Mutating a nanobody against the phosphocarrier protein HPr

Target, HPr from Halobacteroidaceae: MVTKEVKIKNQTGLHARPAALLVDVANKFESELKIIHGNKEANVKSIISLISLAIGCDDAVIIQGDGVDEEEAVAEIATIIKGKFNE

Starting nanobody, numbered sequentially along the chain: DVQLVESGGGSVQAGGSLRLSCAASGRTSGIKNYAWFRQAPGKEREFVVAIDNSGIVLSYADSVKGRFTISVDNAKDTVYLQMNSLKPEDTAVYYCAAEVYLSRYGGYIGYWGLGTQVTVSS

Predicted starting complex, target first:
Amino acid sequence: MVTKEVKIKNQTGLHARPAALLVDVANKFESELKIIHGNKEANVKSIISLISLAIGCDDAVIIQGDGVDEEEAVAEIATIIKGKFNE
Amino acid sequence: DVQLVESGGGSVQAGGSLRLSCAASGRTSGIKNYAWFRQAPGKEREFVVAIDNSGIVLSYADSVKGRFTISVDNAKDTVYLQMNSLKPEDTAVYYCAAEVYLSRYGGYIGYWGLGTQVTVSS
């Protein structure tokens, strides 16, 4: 199991387009992937759960991966977030 | 497979109310989450509200908080959206969505209805 903390920097936060991009990326990996914000969490492969977190700009989140490809999965998700979802 | 059918759309004056229904059929026992989305003309589809299969509301979009209420009746596999204090900006096609969790794959499969039109006139 690996974790990485990242801050959301895109102005719209984790809404429709960024969430869809994360889901597409997460689905490439076998690991269980979670995004954690405070006491709430969502499976990164569920667009409904991701959007429901209502994560906004400047929110800090923890990306957690658990599985055979956990390090690559967490690194790639963190890279997409740091790149502001290619915005 | 899961099929979703929305109903209850129509035309109403601002300040009015409508109640949307979304009936799920097929292999519904695996549904974990339901949501409503909407799409106004010339705009992208936007999130409205989500609820899990236990009836716990996951989130409301800020634009509908206090006016819209989601609920689920698992005996009927039906999700409801009570829309009160409607505004012209609520005019859109409303889509029901459901997600099935597949533990074998660690992921979700999503299903969408065809939508129901809601029109709010001033």

All structures and binding effects described here were predicted by computation, not measured in a laboratory.

1. The first design combined p.Asn33Ser, p.Ser59Val and p.Tyr105Ser. In the nanobody, Asn33 (CDR1) lay against target Ile48 and hydrogen-bonded to target Ser49, Ser59 (CDR2) bonded to the backbone of target Ser52, and Tyr105 (CDR3) grazed target Lys45. Benchmarked against the starting sequence, the variant ranked lower for predicted binding and was dropped. It could not be placed reliably on HPr. Valine cannot make serine's side-chain hydrogen bond, but no single mutation could be blamed.

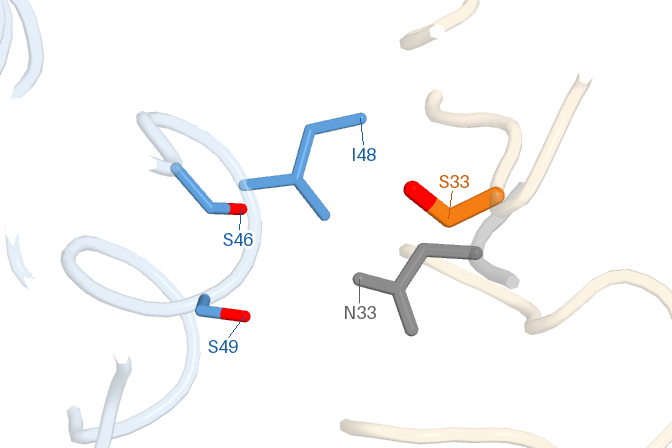
The p.Asn33Ser site with target Ser46, Ile48 and Ser49, showing the old side chain in gray, the new in orange and target residues in blue. Throughout, dashed lines are the polar contacts of just the one model drawn; the text counts only contacts that most of the models share.

2. The mutation p.Gly107Arg replaced a CDR3 glycine that only brushed target Lys45. Its computed effect on binding was judged favorable, and this design became the current lead. Arg107 rested against Asn27 in a target helix, suggesting that the long side chain reached surface that glycine could not.

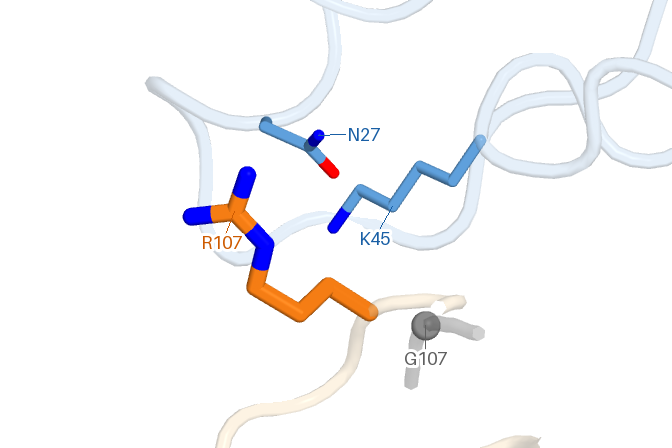
The p.Gly107Arg site with target Asn27 and Lys45.

3. Next, p.Gly106Asn altered the neighboring glycine, also in marginal contact with target Lys45. The predicted effect on binding was favorable, and the design took over as the current lead. Asn106 hydrogen-bonded to the backbone of target Glu30, packed against target Lys45 and bonded to that lysine through its own backbone. A small polar residue apparently suited the space between these two target loops.

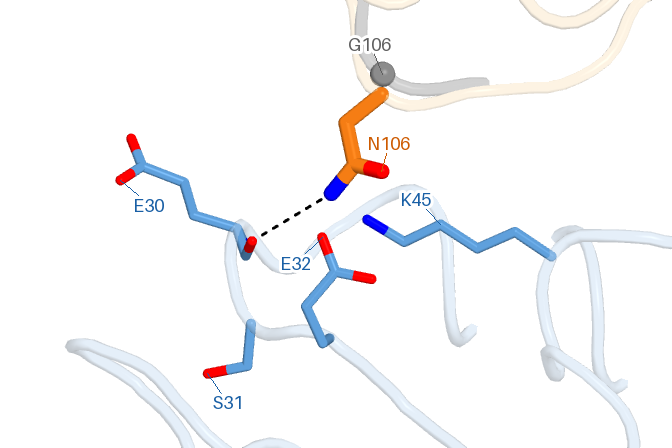
The p.Gly106Asn site with target Glu30, Ser31, Glu32 and Lys45.

4. The mutations p.Gly30Ser in CDR1 and p.Asp52Thr and p.Asn53Trp in CDR2 changed three residues that had no persistent contact with HPr. Per the model, they probably left recognition of the target intact, and the current lead was retained. None of the replacements engaged HPr either, which likely explained the tolerance.

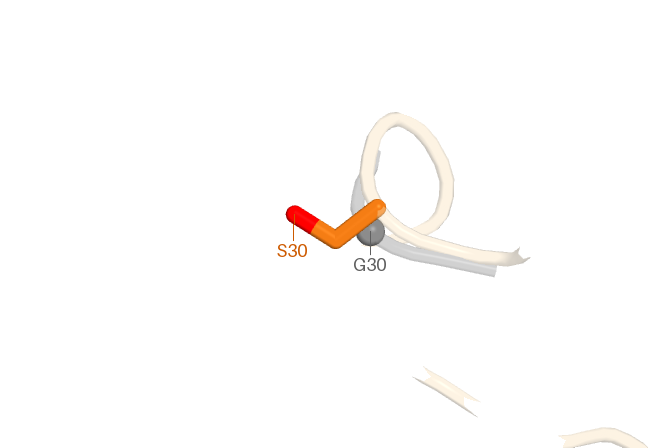
The p.Gly30Ser site, with no target residue near enough to draw.

5. In CDR3, p.Tyr105Arg replaced a tyrosine that no longer touched the target consistently. The variant showed essentially unchanged predicted binding and was not kept. Arg105 also stayed clear of HPr, and a new hydrogen bond from nanobody Arg107 to the backbone of target Asn27 brought no evident benefit.

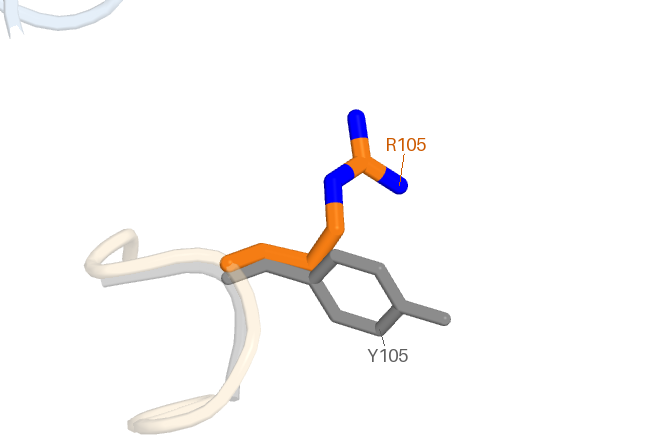
The p.Tyr105Arg site, with no target residue in range.

6. This design joined p.Asn33Thr, p.Tyr34Ile and p.Tyr108Asp. In the current lead, Asn33 bonded to target Ser46 and lay against target Ile48, which its CDR1 neighbor Tyr34 grazed. Tyr108 in CDR3 covered target Asn43, Lys45 and Ser46. With these mutations in place, expected affinity was far lower, and the design was discarded. No dependable binding geometry emerged. Exchanging a broad ring for a short, charged group was a plausible cause, although the other mutations may have contributed.

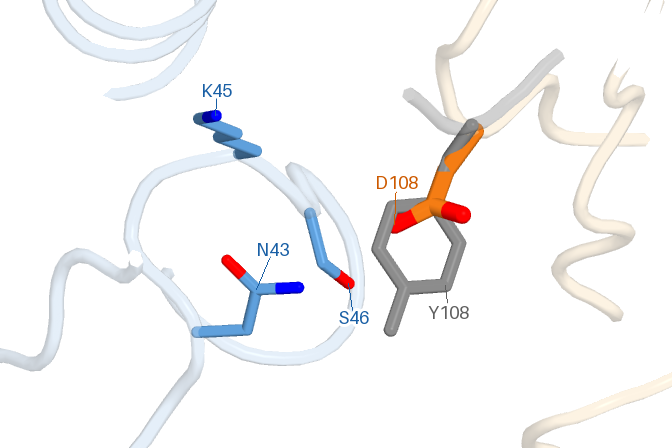
The p.Tyr108Asp site with target Asn43, Lys45 and Ser46.

7. The mutation p.Asn33Gln lengthened the amide side chain that met target Ser46 and Ile48. Set against the current lead, the variant ranked about equally for predicted binding and was not adopted. Gln33 kept both contacts and added a hydrogen bond to target Ser49, while nanobody Arg107 again bonded to the backbone of target Asn27. The site seemed to accommodate a longer polar residue without rewarding it.

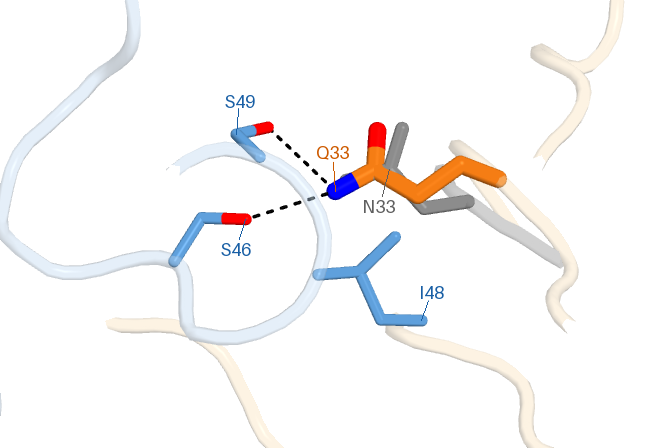
The p.Asn33Gln site with target Ser46, Ile48 and Ser49.

8. In CDR3, p.Glu99Tyr replaced a glutamate that hydrogen-bonded to target Ser46 and to the backbone of target Ile47 and Ile48, while packing against Ser46 and Ile48. Its modelled effect on binding was judged strongly unfavorable, so the current lead stood. The variant had no reliable docking position. Backbone NH groups exposed at the start of a helix are good partners for a carboxylate, and tyrosine probably could not reproduce that arrangement.

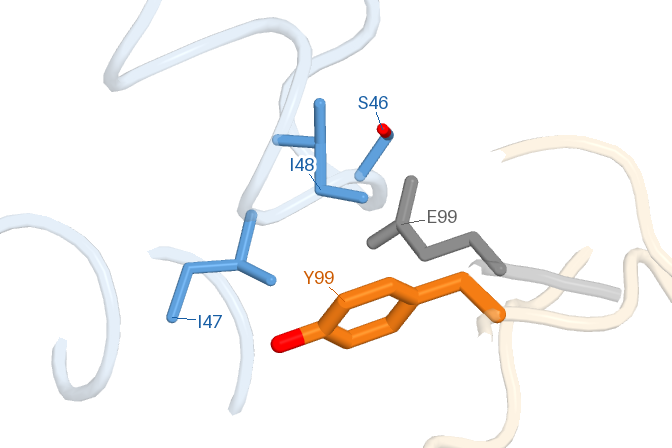
The p.Glu99Tyr site with target Ser46, Ile47 and Ile48.

9. The mutation p.Ala35Leu enlarged a CDR1 residue whose methyl group lay against target Ile48. The predicted effect on binding was markedly unfavorable, and alanine was retained. The complex could not be modelled with confidence. Although leucine is hydrophobic like its intended partner in such a contact, it probably crowded the space that target Ile48 occupied.

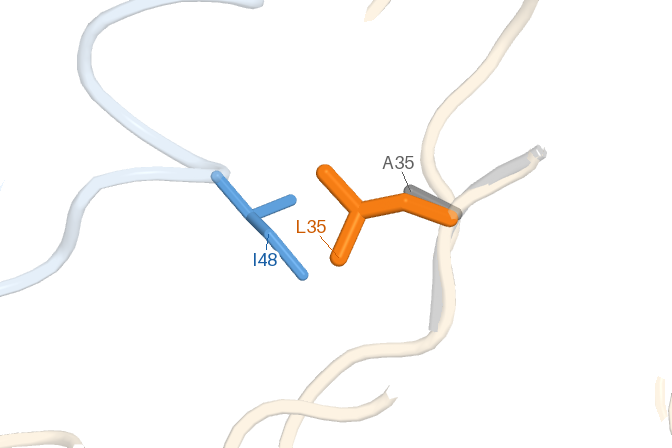
The p.Ala35Leu variant laid onto the earlier design's pose, with target Ile48.

10. With p.Glu99Met, a flexible, nonpolar side chain replaced the glutamate bonded to target Ser46, Ile47 and Ile48. Per the model, this probably impaired recognition severely, and the design was set aside. Again no trustworthy complex resulted. Methionine is much closer to glutamate in size than tyrosine is, so the two results together pointed to a need for the carboxylate's hydrogen bonds.

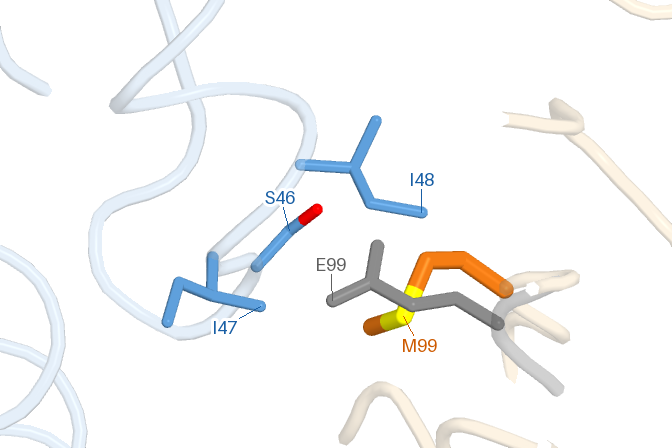
The p.Glu99Met site with target Ser46, Ile47 and Ile48.

11. This design combined p.Asn53Ser in CDR2 with p.Tyr105Arg and p.Ile109Thr in CDR3, all at positions lacking stable contact with HPr. It showed little change in computed binding, and the current lead remained. The new residues likewise stayed off the target, presumably making their identity unimportant. The bond from nanobody Arg107 to the backbone of target Asn27 reappeared.

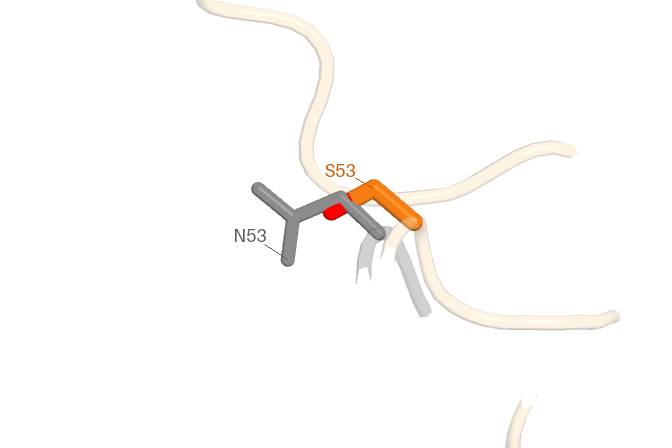
The p.Asn53Ser site, with no target residue close enough to show.

12. The mutation p.Asn33Arg put a long, positive side chain where asparagine met target Ser46 and Ile48. With it in the sequence, expected affinity was about the same, and it was not carried forward. Like glutamine, arginine bonded to target Ser46 and Ser49 and packed against target Ile48. Hydrogen bonding therefore seemed to matter more here than exact length or charge.

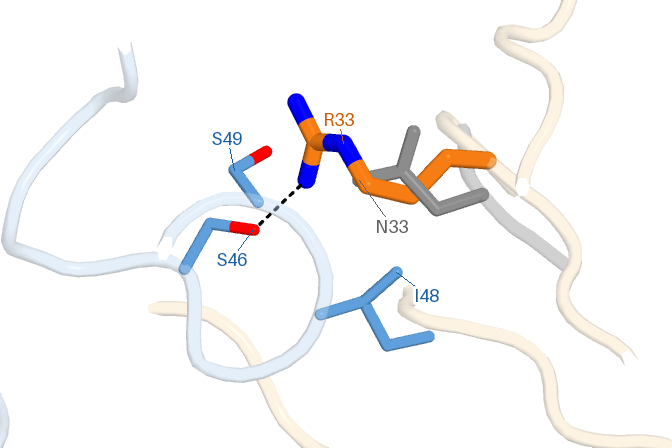
The p.Asn33Arg site with target Ser46, Ile48 and Ser49.

13. The mutation p.Tyr108Asn removed the ring spanning target Asn43, Lys45 and Ser46. Compared with the current lead, the variant ranked far lower for predicted binding and was dropped. Asn108 still touched target Lys45 and Ser46 and gained a hydrogen bond to the Lys45 backbone. However, it no longer reached target Asn43, and nanobody Asn33 lost its bond to target Ser46. The new bond apparently could not substitute for the ring's broad packing.

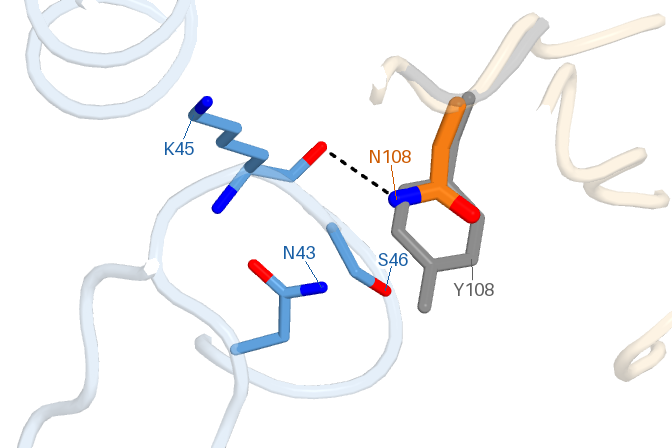
The p.Tyr108Asn site with target Asn43, Lys45 and Ser46.

14. The next design carried p.Tyr34Arg, p.Ala98Ser and p.Tyr108Asp. Tyr34 and the CDR3 residue Ala98 each skimmed target Ile48, while Tyr108 covered target Asn43, Lys45 and Ser46. The computed effect on binding was judged strongly unfavorable, and the current lead was kept. Arg34 had no lasting contact, Ser98 still skimmed target Ile48, and Asp108 only brushed target Lys45 and Ser46. Nanobody Asn106 also lost its bonds to target Glu30 and Lys45. The mutations were not separated, but the result fitted the idea that Tyr108 helped seat CDR3.

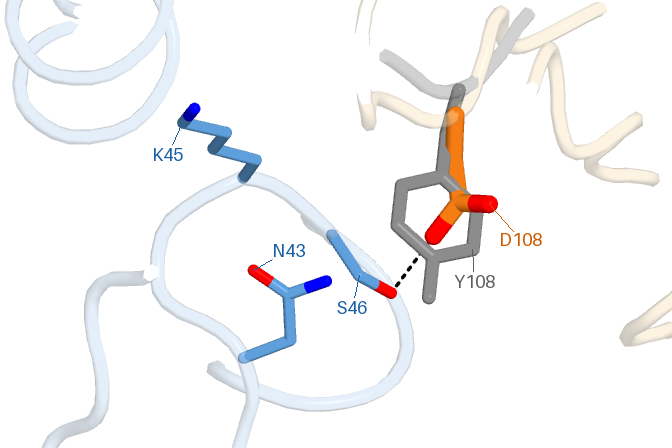
The p.Tyr108Asp site in this design, with target Asn43, Lys45 and Ser46.

15. Here p.Asn53Trp was made alone, at a CDR2 position that did not steadily touch HPr. The predicted effect on binding was negligible, and the mutation was not kept. Even the large indole found no partner, suggesting that this position lay outside the interface. Nanobody Arg107 once more bonded to the backbone of target Asn27.

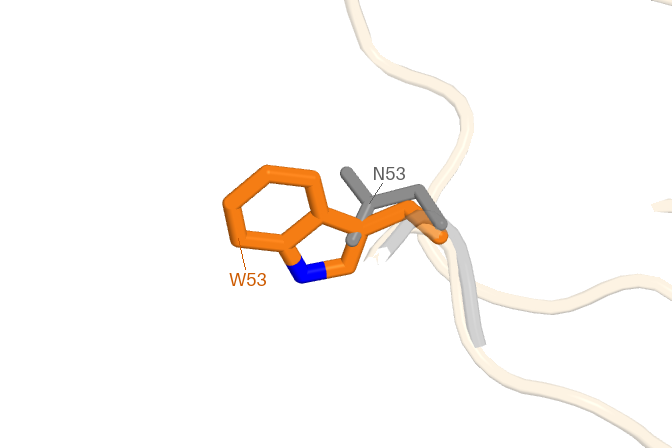
The p.Asn53Trp site, with no target residue nearby to draw.

16. This design combined p.Gly30Ser and p.Lys32Glu in CDR1 with p.Gly110Leu in CDR3. None of the original residues had a sustained contact with HPr. Per the model, the combination probably enhanced recognition, and it became the current lead. Leu110 packed against target Ile48, whereas Ser30 and Glu32 stayed off the target, and nanobody Phe47 lost its contact with target Ser52. Added hydrophobic burial of target Ile48 was a plausible explanation, but no design isolated the leucine's contribution.

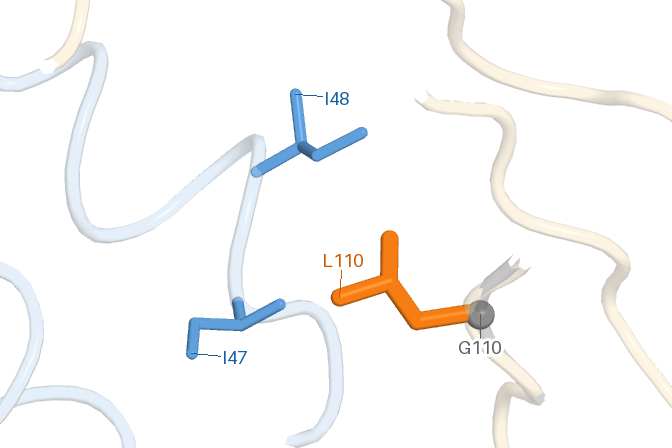
The p.Gly110Leu site with target Ile47 and Ile48.

Design 16 was the best overall, with a confidently modelled interface and far better predicted binding than the starting nanobody. It carried p.Gly30Ser, p.Lys32Glu, p.Gly106Asn, p.Gly107Arg and p.Gly110Leu.

Final sequence: DVQLVESGGGSVQAGGSLRLSCAASGRTSSIENYAWFRQAPGKEREFVVAIDNSGIVLSYADSVKGRFTISVDNAKDTVYLQMNSLKPEDTAVYYCAAEVYLSRYNRYILYWGLGTQVTVSS

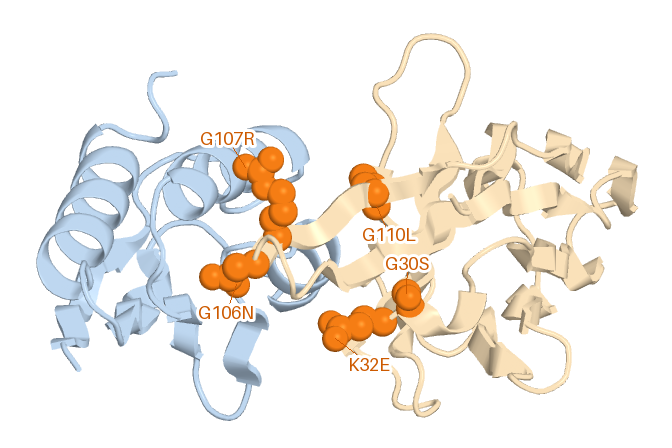
The whole final complex, with HPr in pale blue, the nanobody in pale orange and side chains that differ from the start as orange spheres.

For this target, the predictions favored a binder that gripped HPr from Ser46 to Ser52. They favored glutamate at nanobody position 99, bonded to target Ser46 and the adjoining backbone, and a small residue at 35 against target Ile48, possibly helped by leucine at 110. Nanobody position 33 accepted asparagine, glutamine or arginine as a partner for the target serines. Framework Phe37 and Phe47 covered target Ile51, and nanobody Ser59 bonded to target Ser52, although none of these was varied alone.

Along CDR3, the predictions favored asparagine at 106 for target Glu30 and Lys45, arginine at 107 for target Asn27, and tyrosine at 108 over target Lys45 and Ser46. They argued against removing the carboxylate at 99, adding bulk at 35 or trading the ring at 108 for a short polar group, and they offered little reward for changing nanobody positions 53 and 105.